# Mutating a minibinder against polybromo-1

The target comes from protein polybromo-1, a subunit of the PBAF chromatin-remodelling complex. Its binding site combines hydrophobic helix surfaces with an arginine-rich loop and loops bearing glutamates.

Target sequence: MHHHHHHSSGVDLGTENLYFQSMSGISPKKSKYMTPMQQKLNEVYEAVKNYTDKRGRRLSAIFLRLPSRSELPDYYLTIKKPMDMEKIRSHMMANKYQDIDSMVEDFVMMFNNACTYNEPESLIYKDALVLHKVLLETRRDLEGD

Starting minibinder, 68 residues: EVPIAEMSRWELFELFYELASELASTEDPEEAREIRDELRAVLEVAGKINEEFRDWLVRLAREFLRDQ

Backbone model:
Amino acid sequence: MHHHHHHSSGVDLGTENLYFQSMSGISPKKSKYMTPMQQKLNEVYEAVKNYTDKRGRRLSAIFLRLPSRSELPDYYLTIKKPMDMEKIRSHMMANKYQDIDSMVEDFVMMFNNACTYNEPESLIYKDALVLHKVLLETRRDLEGD
Amino acid sequence: EVPIAEMSRWELFELFYELASELASTEDPEEAREIRDELRAVLEVAGKINEEFRDWLVRLAREFLRDQ
């Protein structure tokens, strides 16, 4: 992102910047204005995405994008409602979540799928439980509870 | 014990995930080199089964170990 502060009839970009298209009809812009709900949604998403455990592992990596049917066909025989974080992110960016709980439900479905497909003793199952806890703690902290 | 060449895709994926996790916490350069060699062996078998599957494992490892 490049910083170029123009305002009034050709404004640019809030946090900072955003140049670019000055004029013709692109608004909002590059960046973009986030409502308070959108900011909270993004904070929940980023907390799960960026969580790193004490060993330096970024646990979200396996959840970012499910393998395709050609990459791992048997997964889709077992899991009927696939969910990954790219889908959650796409819904968030398209403003399709009306509240935080709707996003939490998609994350919970994703973690439940992982716990259905994997054995309880597996590392992936355990990592899903850790991220599930991160999700719920982040939501709780944002609500002030 | 199942030899790597006889593992299913899911068994290869679980082994790969465990090895990548071990690599993330390994500080000894000799041990890290040995783990990377095992990861390469898993990737070789994965590619013989299906090249898209191997590519998925590579993308996973890049994201999982980004800062290492």
């Amino acid at each position: 992102m490049h910083h170029h502060h123009h305002h009034s009839s050709g404004v640019d970009l809030g946090t900072e910047n955003l140049y670019f298209q000055s004029m013709s009809g692109i608004s909002p812009k590059k960046s973009k204005y986030m409502t308070p709900m959108q900011q909270k949604l993004n904070e929940v998403y980023e907390a799960v995405k960026n969580y790193t455990d004490k060993r330096g592992r970024r646990l979200s990596a396996i959840f970012l994008r499910l393998p395709s049917r050609s990459e791992l066909p048997d997964y889709y025989l077992t899991i009927k409602k696939p969910m990954d974080m790219e889908k959650i992110r796409s819904h968030m960016m398209a403003n399709k979540y009306q509240d935080i709980d709707s996003m939490v439900e998609d994350f919970v479905m994703m973690f439940n799928n992982a716990c259905t497909y994997n054995e309880p003793e597996s590392l992936i199952y355990k990592d899903a439980l850790v991220l599930h806890k991160v999700l719920l703690e982040t939501r709780r902290d944002l609500e002030g509870d | 014990e199942v030899p790597i060449a006889e593992m299913s895709r899911w068994e290869l994926f679980e082994l790969f995930y465990e090895l990548a996790s071990e690599l993330a916490s390994t500080e000894d350069p000799e041990e890290a080199r040995e783990i990377r060699d095992e990861l390469r062996a898993v990737l070789e078998v994965a590619g013989k089964i299906n090249e898209e599957f191997r590519d998925w494992l590579v993308r996973l490892a890049r994201e999982f170990l980004r800062d290492q």

All structures and binding outcomes here are computed predictions, with no experiment behind them. The binder meets the target mainly through helices 1 and 3. Mutations are always in the binder, and each variant is compared with the parent sequence, meaning the best design so far.

## 1. Glu14→Trp, Phe53→Ser, Glu63→Ala

On helix 1, Glu14 grazes target Asn118 and Ser122. On helix 3, Phe53 rests on target Glu71, and Glu63 on target Ala61 and Leu64.

The mutations are predicted to destabilize the complex greatly, leaving no reliable binding mode. Added bulk at 14 or lost packing on helix 3 could be responsible.

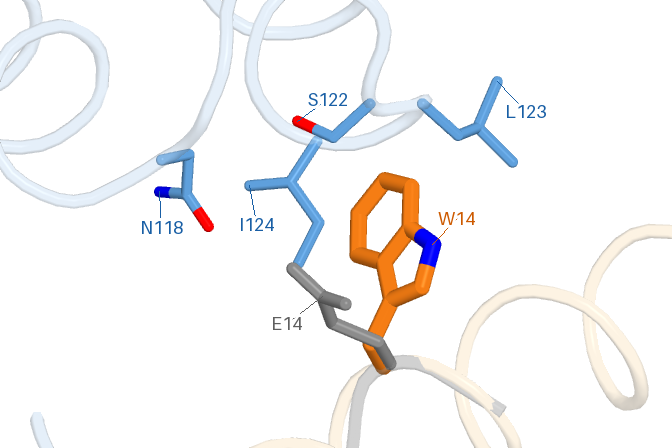
Glu14→Trp laid onto the parent's pose near target Asn118 and Ser122, with the old side chain gray, the new one orange and target residues blue. Throughout, dashed lines are the polar contacts of just the one model drawn; a bond that most other predictions lack is treated as absent in the text.

## 2. Tyr17→Phe, Glu18→Gln, Ser25→Thr

Along helix 1, Tyr17 lies against target Ile62, Leu123 and Ile124 and hydrogen-bonds to target Asp127. Glu18 skims target Leu123, while Ser25 hydrogen-bonds to target Arg55.

Strong destabilization is predicted, and the binder's placement becomes uncertain. Phenylalanine lacks the hydroxyl that bonds to Asp127, a plausible cause that this variant does not isolate.

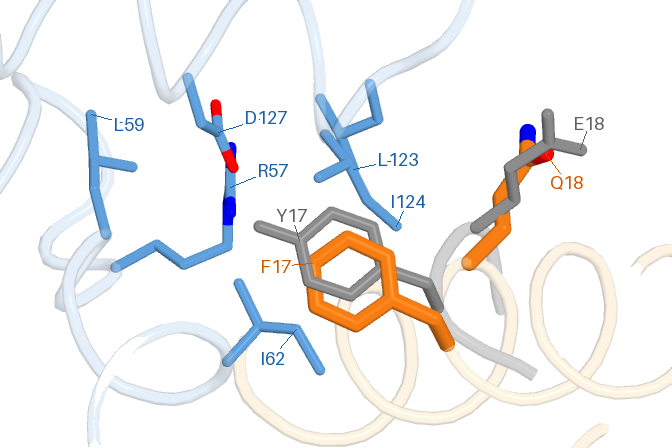
Tyr17→Phe and Glu18→Gln near target Ile62, Leu123, Ile124 and Asp127.

## 3. Trp10→Leu, Trp56→Ile, Leu60→Trp

Trp10, on helix 1, contacts target Leu72, Tyr117 and Asn118. On helix 3, Trp56 covers target Pro67 and Glu71, and Leu60 meets target Ala61 and Ile62.

This combination is predicted to destabilize the complex. Leu10 keeps only Tyr117, Ile56 retains both partners, and Trp60 meets Ile62 and Pro67. The binder shifts, perhaps because its bulk is redistributed, and its Arg9 loses hydrogen bonds to the target backbone.

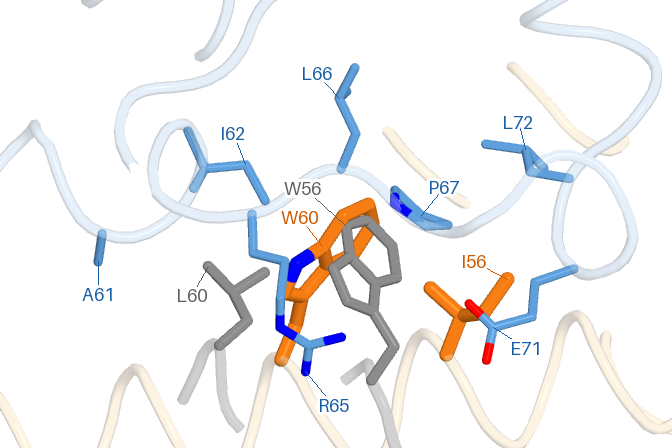
Trp56→Ile and Leu60→Trp beside target Ala61, Ile62, Pro67 and Glu71.

## 4. Arg9→Phe, Phe53→Tyr, Asp67→Asn

Arg9, on helix 1, hydrogen-bonds to the backbone of target Ser70 and Glu71 and lies along target Leu72 and Pro73. Phe53 also meets Glu71, while Asp67, in the binder's tail, brushes target Arg58.

The predicted complex is far less stable. With no dependable pose, contacts cannot show which mutation is responsible.

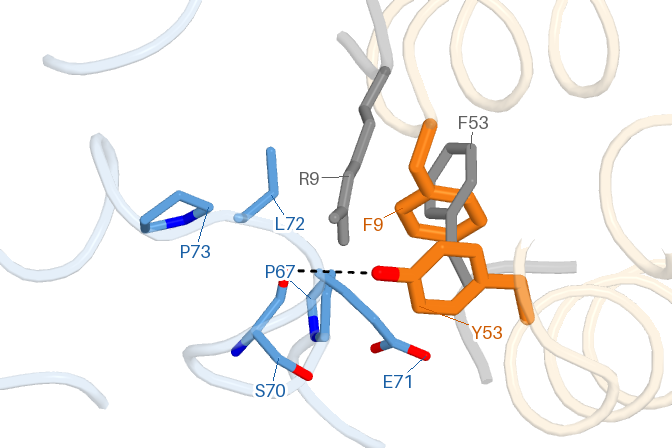
Arg9→Phe and Phe53→Tyr with target Ser70, Glu71, Leu72 and Pro73.

## 5. Glu22→Met, Ser25→Ile, Leu60→Val

Glu22, on helix 1, has no consistent partner. Ser25 hydrogen-bonds to target Arg55, and Leu60 touches target Ala61 and Ile62.

Together these are predicted to destabilize the complex. Met22 stays unengaged, Ile25 lies against target Arg55 and Arg57 without the hydrogen bond, and Val60 reaches only Ile62. Valine may fill this space less well than leucine, though the other mutations could contribute.

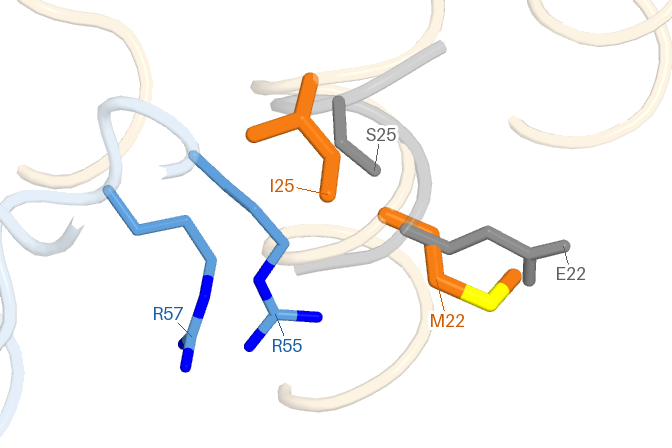
Ser25→Ile and Glu22→Met near target Arg55 and Arg57, with the old binder laid onto the new pose.

## 6. Trp10→Arg

Trp10 sits against target Leu72, Tyr117 and Asn118. Arginine in its place is predicted to stabilize the complex greatly, and this becomes the parent sequence.

Arg10 keeps the Tyr117 contact and forms a salt bridge with target Glu119. Binder Glu14 now hydrogen-bonds to the Glu119 backbone and settles against target Asn118 and Ser122. Arginine probably suits this loop because its long stem can lie against the tyrosine while its tip pairs with the acid.

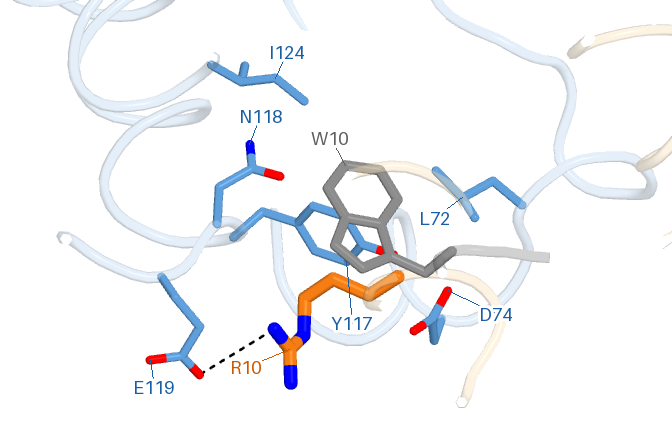
Trp10→Arg among target Leu72, Tyr117, Asn118 and Glu119.

## 7. Tyr17→Glu

Tyr17 covers target Ile62, Leu123 and Ile124 and hydrogen-bonds to target Asp127. Glutamate is predicted to destabilize the complex severely, and no trustworthy pose emerges. It probably fits poorly because it brings a negative charge to a hydrophobic patch beside another acid.

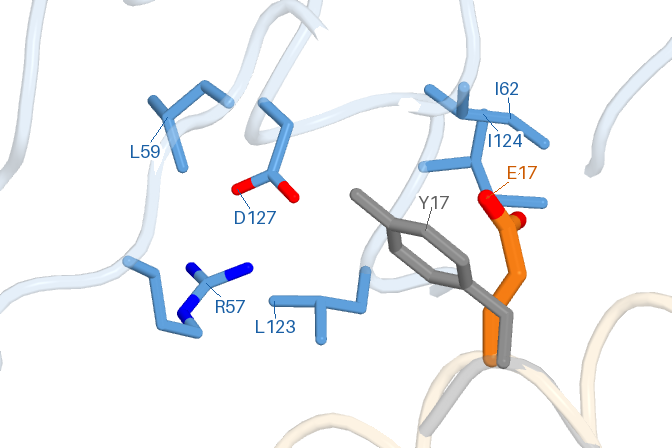
Tyr17→Glu laid onto the parent's pose near target Ile62, Leu123, Ile124 and Asp127.

## 8. Tyr17→Arg

The same tyrosine, spanning the hydrophobic patch and target Asp127, now gives way to a positive residue. A large destabilization is again predicted, with no well-defined pose. Since both charges fare badly, the patch likely prefers a neutral ring even over a possible salt bridge.

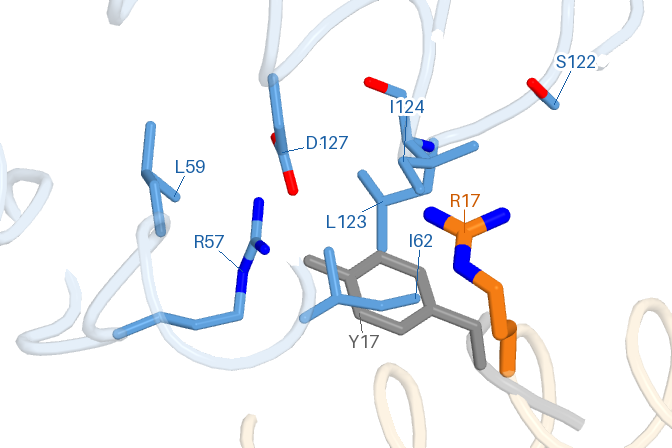
Tyr17→Arg with target Ile62, Leu123, Ile124 and Asp127.

## 9. Arg10→Gln, Phe53→Leu, Trp56→Tyr

Arg10 engages target Tyr117 and Glu119. Trp56 lies on target Pro67, Glu71 and Leu72, and Phe53 grazes the latter two.

The mutations are predicted to destabilize the complex sharply. Gln10 hydrogen-bonds to the Tyr117 backbone, but the salt bridge disappears, as does binder Glu14's bond to Glu119. Tyr56 keeps Pro67 and Glu71, and Leu53 remains peripheral, so the lost charge is the leading suspect.

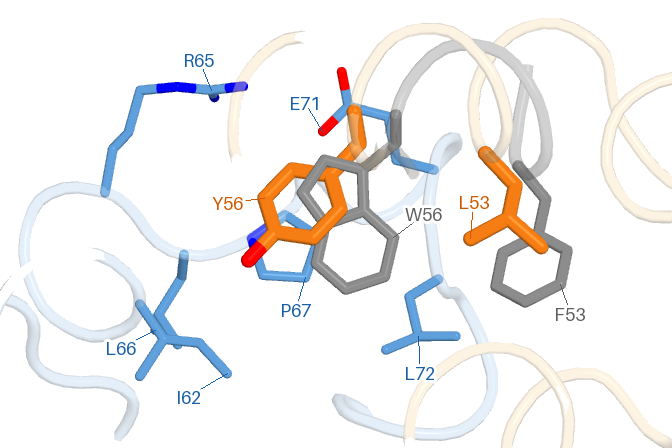
Trp56→Tyr and Phe53→Leu beside target Pro67, Glu71 and Leu72.

## 10. Arg9→Met, Arg10→Trp, Asp67→Ala

Arg9 bonds to the backbone of target Ser70 and Glu71, Arg10 pairs with target Glu119, and Asp67 skims target Arg58.

The prediction is a strongly destabilized complex. Met9 touches only target Leu72, Trp10 only target Tyr117, and Ala67 stays marginal. Binder Glu14 also loses its loop contacts. Undoing variant 6 plausibly explains much of this.

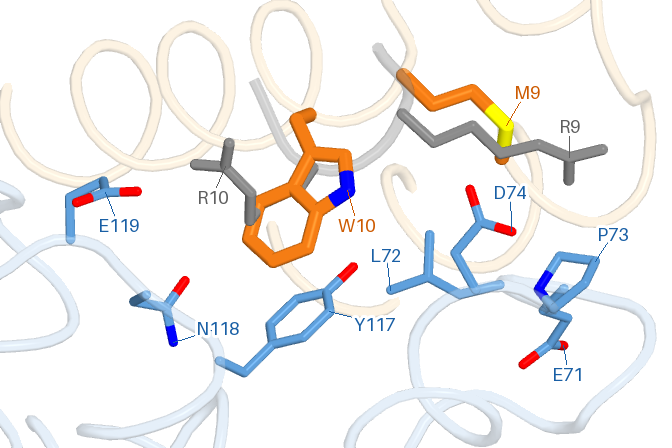
Arg9→Met and Arg10→Trp near target Leu72, Tyr117 and Glu119.

## 11. Arg10→His, Phe53→His, Phe64→Tyr

Arg10 forms the salt bridge to target Glu119, Phe53 lightly contacts target Glu71 and Leu72, and Phe64, late in helix 3, leans on target Arg57.

This set is predicted to destabilize the complex greatly. His10 and His53 hydrogen-bond to the backbones of target Tyr117 and Glu71 respectively, and Tyr64 bonds to Arg57. These gains apparently cannot offset losing the salt bridge, and binder Arg9's backbone bonds vanish too.

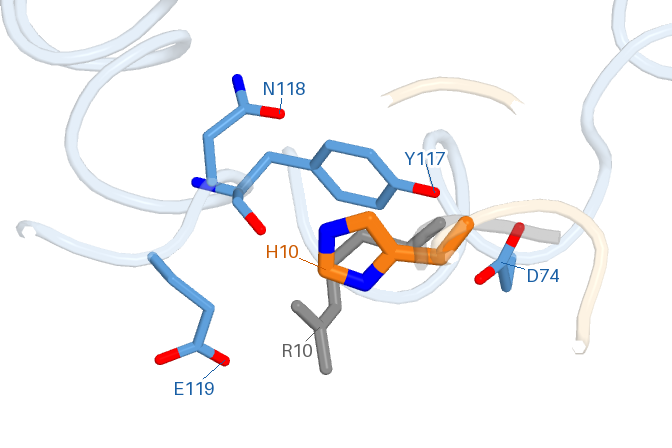
Arg10→His with target Asp74, Tyr117, Asn118 and Glu119.

## 12. Arg9→Glu, Phe13→Leu, Glu52→Ala

Arg9 bonds to the backbone of target Ser70 and Glu71. Phe13, on helix 1, contacts target Ile62 and Ile124, while Glu52, on helix 3, hydrogen-bonds to Ser70.

The trio is predicted to stabilize the complex and joins the parent sequence. Glu9 rests on target Leu72, Leu13 keeps Ile124, Ala52 meets Glu71, and binder Asn50 bonds to the Ser70 backbone. The contacts do not readily explain the gain, especially as Glu9 sits near the similarly charged target Asp74.

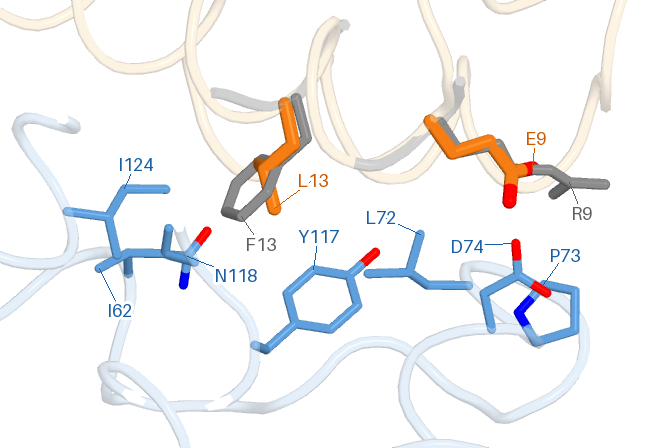
Arg9→Glu and Phe13→Leu near target Ile62, Leu72, Asp74 and Ile124.

## 13. Tyr17→Glu, Glu18→Pro, Phe53→Leu

Tyr17 still spans the hydrophobic patch and target Asp127. In this parent, Glu18 rests on target Leu123 and Phe53 on target Leu72.

A large loss of complex stability is predicted. Glu17 reaches the patch but faces Asp127 with a like charge and no hydrogen bond, supporting the reading of variant 7. Pro18 and Leu53 make only glancing contacts, and proline may also distort helix 1.

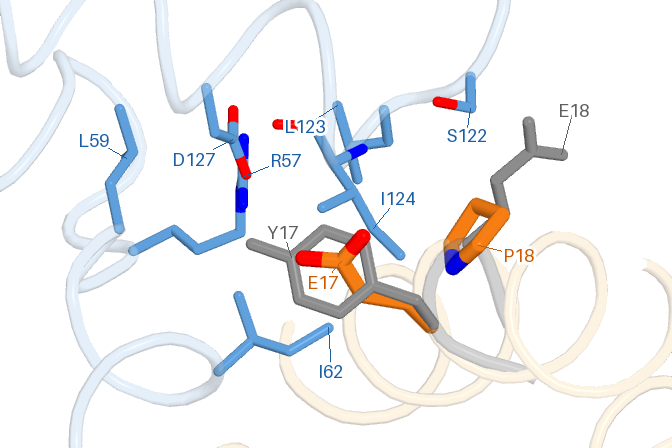
Tyr17→Glu and Glu18→Pro beside target Ile62, Leu123, Ile124 and Asp127.

## 14. Trp56→Tyr

Trp56 lies against target Pro67 and Glu71. With tyrosine, predicted stability is about the same, and the parent sequence keeps tryptophan. Tyr56 holds the same partners, suggesting that a smaller aromatic ring suffices and was not the main problem in variant 9.

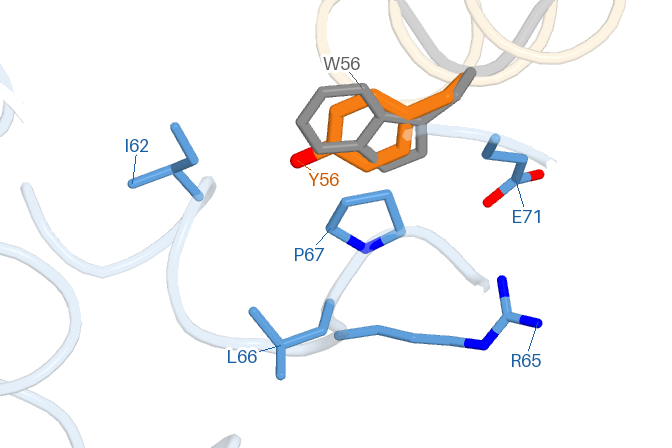
Trp56→Tyr next to target Pro67 and Glu71.

## 15. Ala24→Gln, Ser25→Val, Phe64→Ile

Late in helix 1, Ala24 and Ser25 lack persistent target contacts in this parent. Phe64 touches target Ala61.

These mutations are predicted to stabilize the complex, and all are carried forward. Gln24 lies along target Arg57 and hydrogen-bonds to the backbone of target Arg58. Val25 nestles against target Arg55 and Arg57, binder Glu22 gains a salt bridge to Arg55, and Ile64 keeps Ala61. Fuller engagement of the arginine-rich loop probably helps, although no single mutation can take the credit.

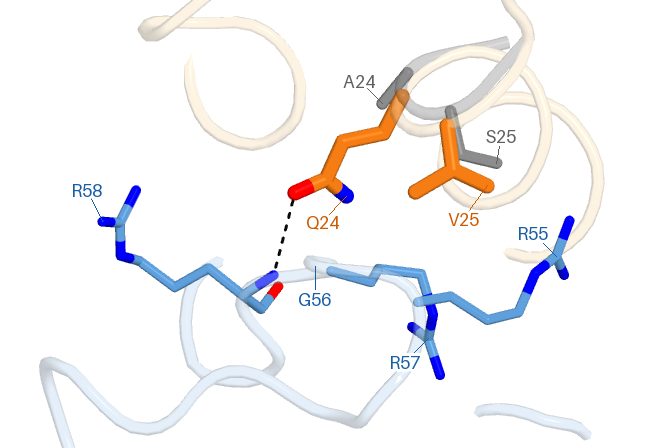
Ser25→Val and Ala24→Gln with target Arg55, Gly56, Arg57 and Arg58.

## 16. Glu18→Gln, Phe53→Tyr, Arg59→Lys

Glu18 grazes target Leu123, Phe53 contacts target Leu72, and Arg59, on helix 3, forms a salt bridge with target Glu71.

Predicted stability is essentially unchanged, so the parent sequence stays. Gln18 remains marginal and Lys59 disengages, while Tyr53 meets both Glu71 and Leu72. Binder Trp56 gains contact with target Leu66 and a hydrogen bond to the backbone of target Arg65. Gains and losses may cancel.

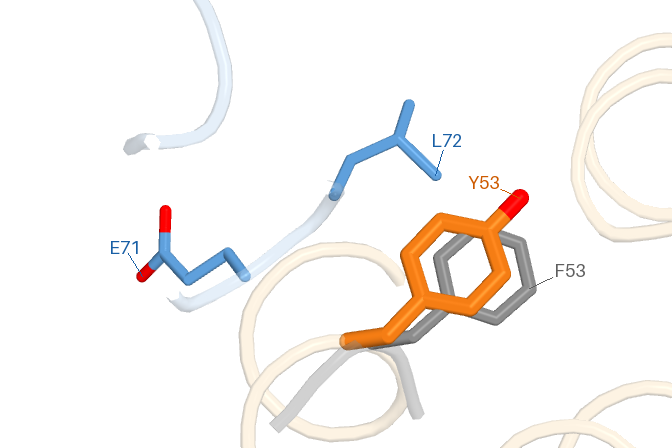
Phe53→Tyr beside target Glu71 and Leu72.

## What the target wants from a binder

The best design is variant 15, predicted to form a far more stable complex than the start. It carries Arg9→Glu, Trp10→Arg, Phe13→Leu, Ala24→Gln, Ser25→Val, Glu52→Ala and Phe64→Ile.

Final sequence: EVPIAEMSERELLELFYELASELQVTEDPEEAREIRDELRAVLEVAGKINEAFRDWLVRLAREILRDQ

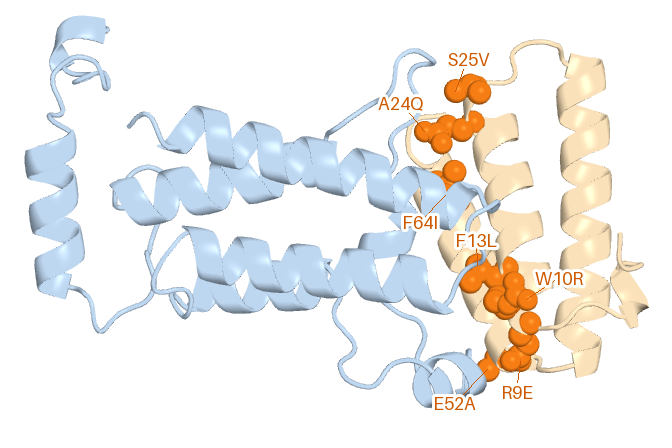
The whole final complex, with the target pale blue, the binder pale orange and side chains that differ from the start as orange spheres.

The predictions most clearly favor two anchors on helix 1. Position 10 prefers arginine, which reaches target Glu119 while lying against target Tyr117. Position 17 prefers tyrosine, which covers target Ile62, Leu123 and Ile124 and hydrogen-bonds to target Asp127.

Evidence from grouped mutations favors meeting the arginine-rich loop with an acid at binder position 22, glutamine at 24 and valine at 25. On helix 3, either tryptophan or tyrosine serves at 56, and leucine is the safest choice at 60. Smaller hydrophobic residues are accommodated at 13, 52 and 64, and position 9 can do without arginine.

The predictions argue against either charge at binder position 17 and against giving up the salt bridge at 10, even when new hydrogen bonds appear in its place.